The target was a SEL1-like repeat protein from an unclassified *Acinetobacter*, and the sequence shown may be only one of its domains.

Target sequence: MNKKTILALCLSAVFLMACSSKEQREFKSALKIAQSGDATAQMKVGDLYLSGTGTEQNIEQSVHWYKAAADQGTTVAFAWLMTQAYQGNSHADQVIRKMQQDGNIFLAHWVLDLAKKNS

The binder was a three-helix minibinder of 80 residues, numbered from its first residue.

Starting design: MSRLLRRLARRIDLSGVSKEEIFFLAAADMLMDINAERREFIRRVSEIPSDDSEAIEEEAEEFRDEVDEKLEDLEEFANE

In silico complex, binder last:
Amino acid sequence: MNKKTILALCLSAVFLMACSSKEQREFKSALKIAQSGDATAQMKVGDLYLSGTGTEQNIEQSVHWYKAAADQGTTVAFAWLMTQAYQGNSHADQVIRKMQQDGNIFLAHWVLDLAKKNS
Amino acid sequence: MSRLLRRLARRIDLSGVSKEEIFFLAAADMLMDINAERREFIRRVSEIPSDDSEAIEEEAEEFRDEVDEKLEDLEEFANE
């Protein structure tokens, strides 16, 4: 391997480490804001867990943060949970069942059944 | 154009959003409306004497009719 090739590999490694650090800072910043109760930040943390950006991918944590946003009346978060349950995410389905049991919403599974019939 | 779609588009930018996602956004919006109506129904019934079964039944019928209308709207939207 010549000096130009070695230098290119080193610069690529430094660039990749810098990108990973940026993603970790993005995740930690979003998490701090989400923990304070901000629904938009809660959905962002959910997205970062889902994609594994700045953190290890964790589907269950993604659902838990989207539930937090949905509990605050966020339509987008509740729609996301129903979409996930429709696509077979058992964590999202369990959350919807709990929300119905607690009286926070009803007819969610009727909607899911309607979507399956018309697919 | 569906009433549900027009109402949703006024509030949310739907460009690039899949048909499946649009359906669940409309459904979520409607289910939240139904839950708000359910809370109001419970409040109204709580003010009716428990032995006035005719008044209680009338409130229940009105709530049922409102919910049925919304569910019919979503069924029509799902078939489009």

Structures and outcomes alike were computed, not measured, so an experiment could disagree with any binding effect described here.

In the starting model, the binder's helix 2 supplied most of the interface. F23, F24, A27 and L31 lay against a greasy surface that included the target's F78, M82, V111, L114 and A115, while A28 and L25 sat by its A79. At one end, E20 met the target's Y86 and Q87. At the other, the side chains of N35 and R38 hydrogen-bonded to the target's backbone at N104 and G103. Helix 3 added L71, L74, E75 and A78 around the target's W110 and L114. Each variant below was built on the parent sequence, meaning the best design up to that point.

### F23Y + R38I

Both changes were in helix 2. F23 was buried against the target's V111, L114 and A115. R38 hydrogen-bonded to the backbone of G103 and lay on F106. I would call F23Y + R38I a clear loser for binding the target, on the model's prediction, and the parent sequence was kept. The model gave no reliable placement for either new side chain. One plausible factor was the hydroxyl that tyrosine brought to a greasy patch.

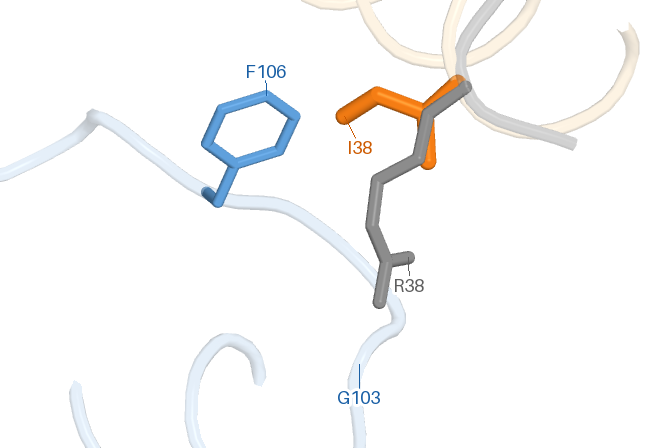
Close-up of R38I near the target's G103 and F106, laid onto the earlier design's pose, with the old side chain gray, the new one orange and the target's residues blue. Here and below, any dashes link polar atoms that lie close in one sampled model; the text counts only contacts that most of the models share.

### R11I + F23K

R11, in helix 1, only grazed the target's T75, whereas F23 filled the same V111, L114 and A115 patch as before. What the R11I + F23K variant did to predicted binding, relative to the parent sequence, was reduce it greatly, so it was dropped. No dependable pose emerged. The likeliest reason was the lysine, whose charge is poorly suited to greasy surroundings.

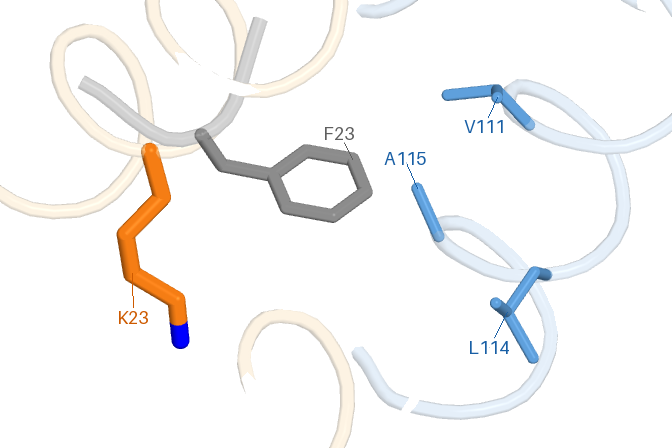
Close-up of F23K beside the target's V111, L114 and A115.

### N35E + R39E + L74D

In helix 2, the side chain of N35 hydrogen-bonded to the backbone of the target's N104 and rested on I105, while R39 had no lasting contact. In helix 3, L74 sat against V111 and L114. The N35E + R39E + L74D variant, set against the parent sequence, was predicted to be a far weaker binder of the target, and it was not carried forward. Its pose could not be trusted. L74D probably hurt by placing a charge against two greasy residues, though the three changes were never separated.

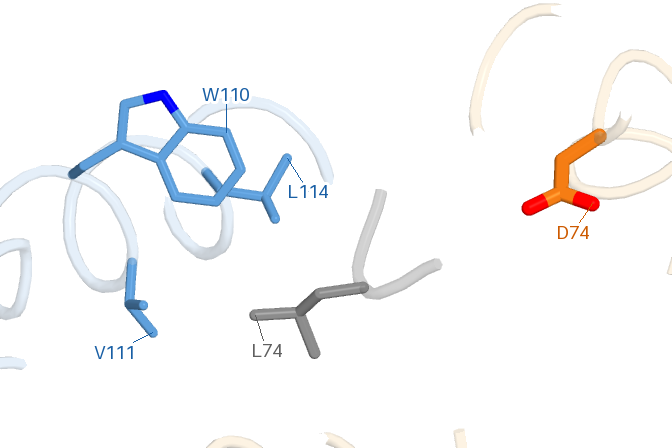
Close-up of L74D, laid onto the earlier design's pose, with the target's W110, V111 and L114.

### A27G + R38Y

A27 touched the target's V111 from helix 2, and R38 still had its hydrogen bond to the G103 backbone and its contact with F106. When A27G + R38Y was modeled, the complex with the target was predicted to be stabilized, and this variant became the parent sequence. Y38 kept F106 but gave up the hydrogen bond, and G27 made only light contact with M82 and V111. R11 gained a hydrogen bond to T75, while I34 lost F106 and N35 lost I105. An aromatic ring suits a phenylalanine neighbor, which may explain part of the gain.

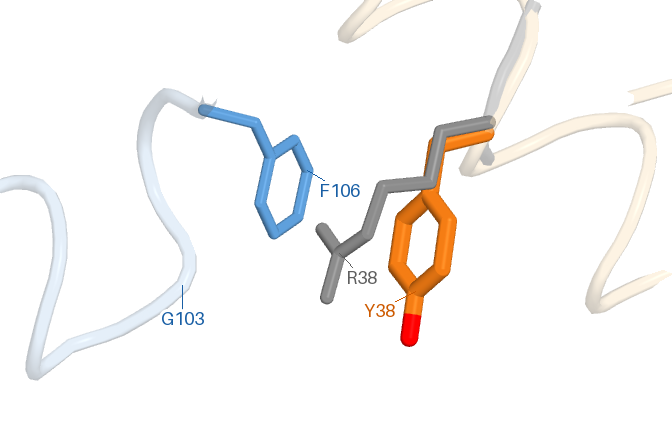
Close-up of R38Y with the target's G103 and F106.

### L31V + L74F + E75D

L31 was the most enclosed residue of helix 2, surrounded by the target's F78, M82, I105, L107, A108 and V111. In helix 3, L74 met V111 and L114, and E75 lay along W110 and L114. With L31V + L74F + E75D, the binder likely ranked far below the parent sequence, which stayed in place. V31 reached only F78 and I105, F74 exchanged V111 for W110, and D75 held nothing steadily. M30 gained W110 and M32 gained F78, but A78 lost L114. Valine and aspartate are shorter than the residues they replaced, which fits the lost contacts.

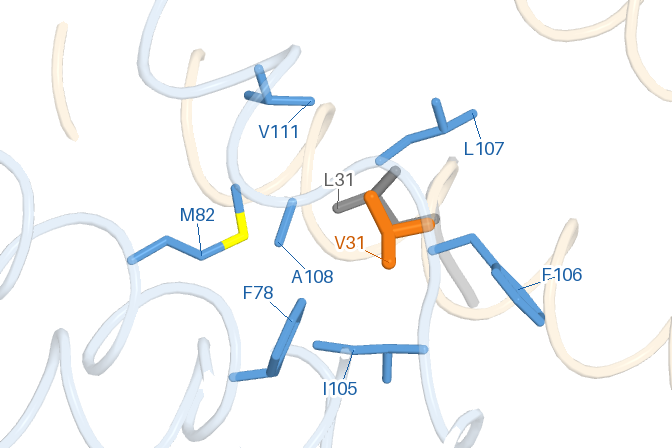
Close-up of L31V among the target's F78, M82, I105, F106, L107, A108 and V111.

### F24K + I34F + L71F

F24 covered a broad stretch of the target: M82, T83, Y86, V111, L112 and A115. I34, also in helix 2, just grazed L107, and L71 in helix 3 lay on L107 and W110. I would call F24K + I34F + L71F a heavy loser for binding the target, going by the prediction, and it was set aside. None of the new side chains could be placed with confidence. A lysine charge in F24's largely greasy setting was a likely contributor.

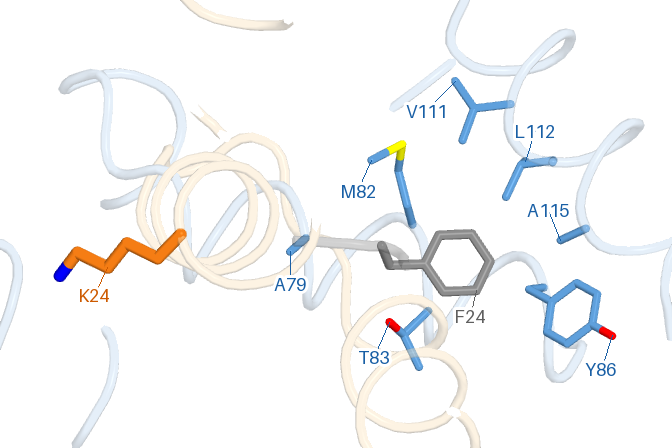
Close-up of F24K, laid onto the earlier design's pose, near the target's A79, M82, T83, Y86, V111, L112 and A115.

### L71Y + A78V

Both changes were in helix 3, where L71 covered the target's L107 and W110 and A78 touched L114. What the L71Y + A78V variant did to predicted binding, relative to the parent sequence, was reduce it sharply, and the parent sequence was retained. The new arrangement was too uncertain to read. Both replacements are bulkier, so crowding is possible.

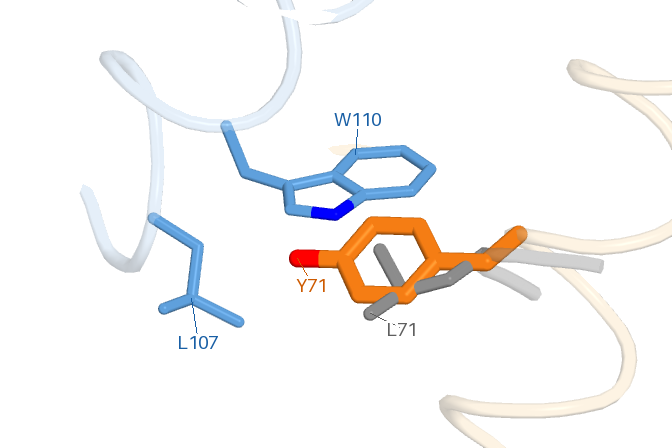
Close-up of L71Y with the target's L107 and W110.

### R11K + D29N

R11 now hydrogen-bonded to the target's T75, and D29 in helix 2 only skimmed the same residue. The R11K + D29N variant, set against the parent sequence, was predicted to be an equivalent binder of the target, so the parent sequence did not change. K11 made no steady contact, and N29 skimmed T75 as D29 had. The lost hydrogen bond therefore seems to have carried little weight, unless D29N compensated for it.

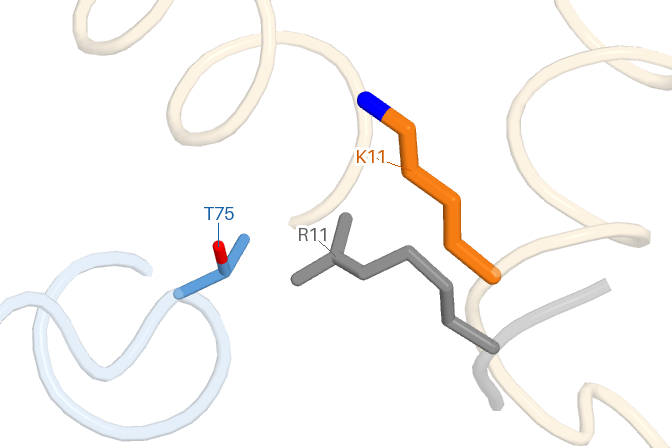
Close-up of R11K beside the target's T75.

### E20W + F23I + L31Y

All three changes were in helix 2. E20 packed on the target's Y86 and hydrogen-bonded to Q87, F23 held V111, L114 and A115, and L31 filled its pocket between F78 and V111. When E20W + F23I + L31Y was modeled, the complex with the target was predicted to be strongly destabilized, and the variant was discarded. No firm pose was found. Tyrosine is larger and more polar than leucine, a poor match for an enclosed greasy pocket, but the other two changes may share the blame.

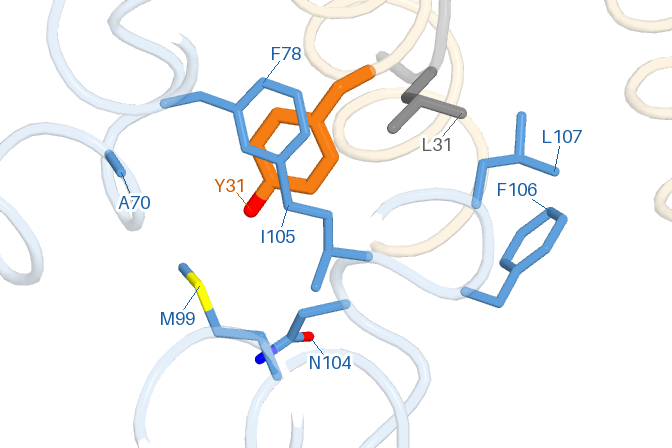
Close-up of L31Y with the target's A70, F78, M99, N104, I105, F106 and L107.

### F24L + N79E

F24 still spanned the target from M82 and Y86 to V111 and A115, while N79, near the end of helix 3, brushed N118. With F24L + N79E, the binder was predicted to rank alongside the parent sequence, which was kept. L24 held only T83 and Y86, and E79 brushed N118 as before. E20 moved its hydrogen bond from Q87 to Y86, L25 lost V76, D29 gained T75 and M32 gained F78. Leucine is smaller but still greasy, which may be why the loss of contacts was tolerated.

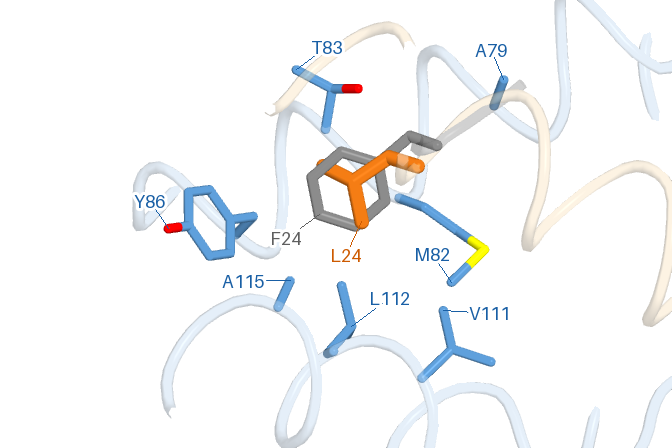
Close-up of F24L among the target's A79, M82, T83, Y86, V111, L112 and A115.

### A28I + A78R + N79D

A28, in helix 2, sat closely against the target's F78 and A79. In helix 3, A78 touched L114 and N79 brushed N118. I would call A28I + A78R + N79D a decided loser for binding the target, as predicted, and it went no further. The model did not settle on a believable pose. Isoleucine and arginine are both much larger than alanine, so a lack of room is the simplest inference.

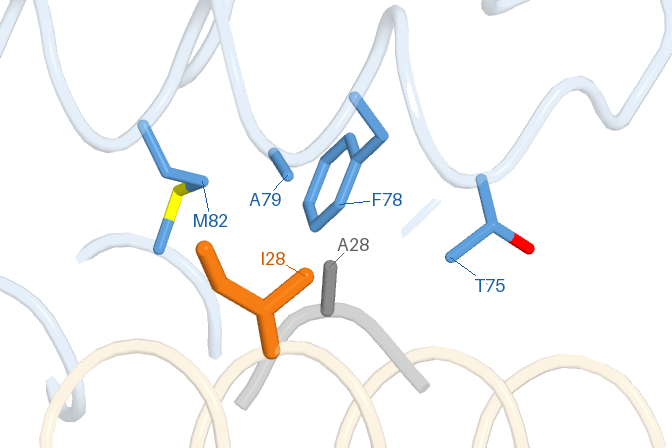
Close-up of A28I near the target's T75, F78, A79 and M82.

### M32L + L71K + N79S

M32, in helix 2, lay on the target's G73 and T75. In helix 3, L71 covered L107 and W110, and N79 brushed N118. What the M32L + L71K + N79S variant did to predicted binding, relative to the parent sequence, was improve it, and it became the new parent sequence. L32 kept T75, K71 kept W110, and S79 still brushed N118. M30 gained W110 and A78 gained N118. Lysine's long, flexible chain can lie against an aromatic ring, but the contacts do not show which change mattered most.

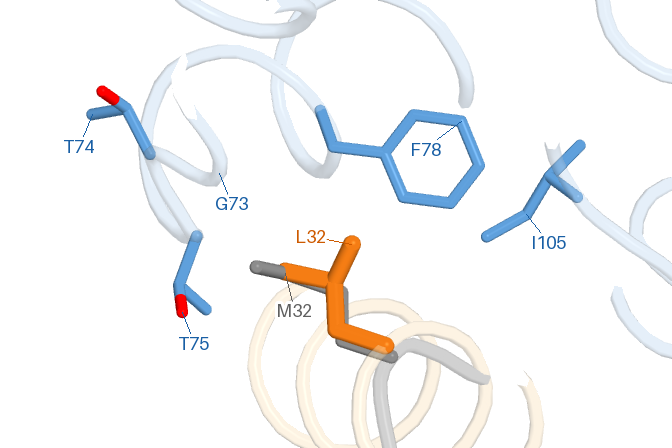
Close-up of M32L with the target's G73, T74, T75, F78 and I105.

### E20D + S79Y

E20 packed on the target's Y86 and hydrogen-bonded to Q87, and S79 brushed N118. The E20D + S79Y variant, set against the parent sequence, was predicted to be a weaker binder of the target, and it was not adopted. D20 lost both partners. Y79 packed on N118, but A78 lost its own contact there. Aspartate has the same charge as glutamate on a shorter chain, which probably left it out of reach.

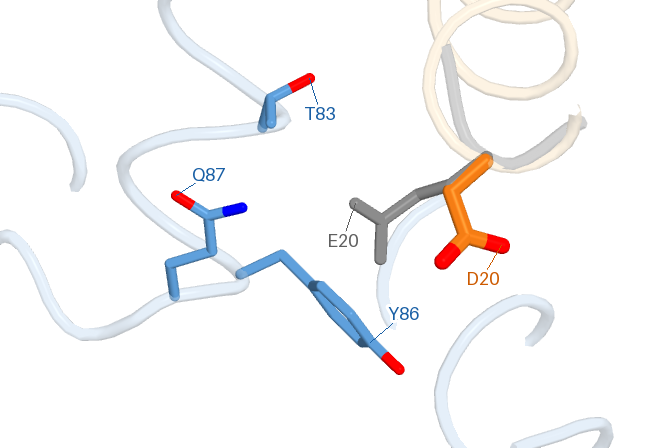
Close-up of E20D with the target's T83, Y86 and Q87.

### A28Q + E75V

A28 rested on the target's F78 and A79, and E75 lay along W110 and L114. When A28Q + E75V was modeled, the complex with the target was predicted to be badly destabilized, so the parent sequence stood. Neither new side chain had a reliable position. Glutamine is longer and more polar than alanine, which suits this tight spot poorly.

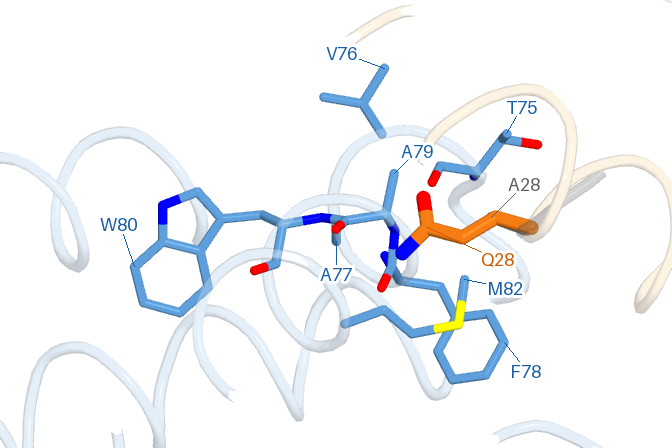
Close-up of A28Q, laid onto the earlier design's pose, with the target's T75, V76, A77, F78, A79, W80 and M82.

### A28D + L31S + I34V

A28 again sat on the target's F78 and A79, L31 occupied its pocket between F78 and V111, and I34 grazed L107. With A28D + L31S + I34V, the binder likely ranked far below the parent sequence, and the variant was rejected. Its placement was unreliable. Aspartate brought charge and serine brought polarity to a greasy region, a probable cause of the drop.

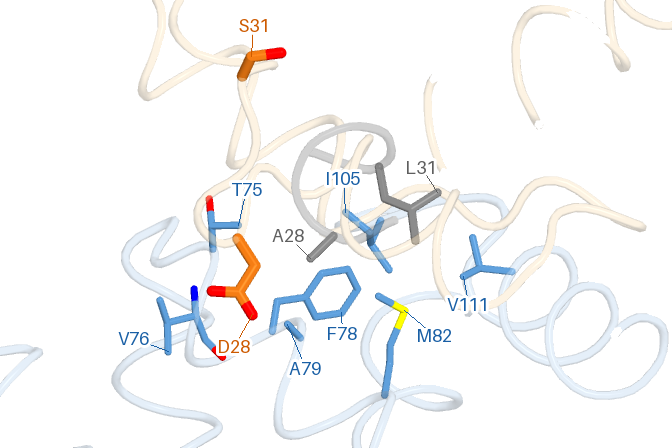
Close-up of L31S and A28D, laid onto the earlier design's pose, with the target's T75, V76, F78, A79, M82, I105 and V111.

### L74F + A78G

In helix 3, L74 packed on the target's V111 and L114, and A78 on L114 and N118. I would call L74F + A78G a severe loser for binding the target, by prediction, and the parent sequence remained. No pose was dependable. Phenylalanine is bulkier than leucine, and glycine has no side chain to replace alanine's contacts; either could have contributed.

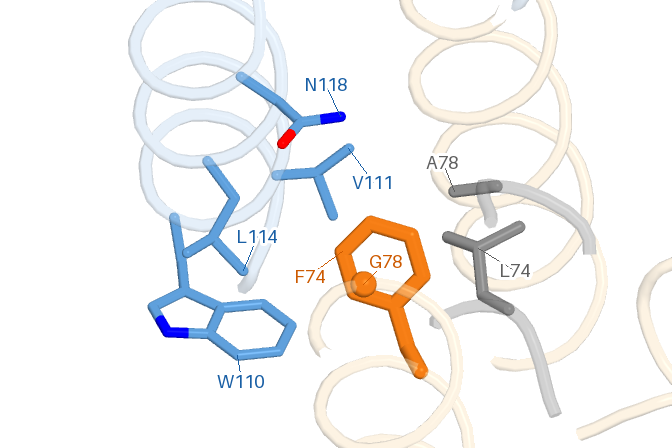
Close-up of L74F and A78G with the target's W110, V111, L114 and N118.

### The final design

The best design overall was the M32L + L71K + N79S variant, which also carried A27G + R38Y. It was predicted to bind better than the starting design, with a confidently modelled interface.

Final design: MSRLLRRLARRIDLSGVSKEEIFFLAGADMLLDINAEYREFIRRVSEIPSDDSEAIEEEAEEFRDEVDEKKEDLEEFASE

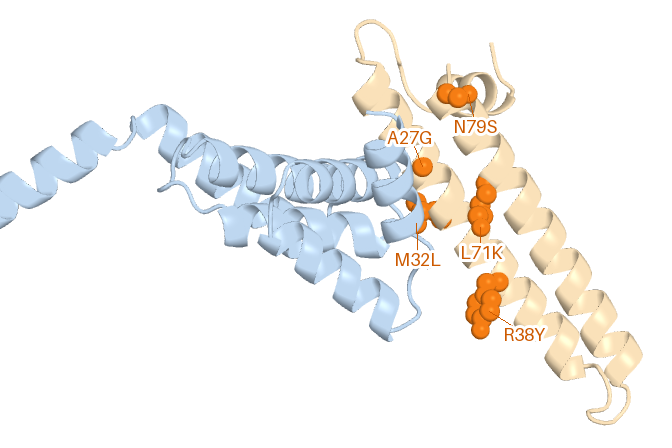
The whole final complex, with the target pale blue, the binder pale orange and the side chains that differ from the start as orange spheres.

### What this target wants from a binder

Changes always came in groups, so these lessons describe what the predictions favor, not proven effects of single residues. The core of the interface is greasy. Position 23 favors phenylalanine against the target's V111, L114 and A115; tyrosine, lysine and isoleucine all appeared in losing variants. Position 31 favors leucine, since valine, tyrosine and serine fared no better. Position 74 also favors leucine over aspartate or phenylalanine. Position 24 looks more forgiving: leucine held level, while lysine was in a losing group.

Small residues matter where helix 2 passes the target's F78 and A79. Alanine is favored at 28, where isoleucine, glutamine and aspartate all accompanied large losses. Alanine is also the safer choice at 78, by L114 and N118.

At the edges, glutamate is favored at 20, facing Y86 and Q87, and at 75, along W110 and L114. Tyrosine at 38, against F106, and lysine at 71, on W110, both came with gains, whereas phenylalanine and tyrosine at 71 came with losses. Position 11 tolerated lysine in place of arginine. Above all, the predictions advise against putting charge into the greasy core or bulk where alanine sits.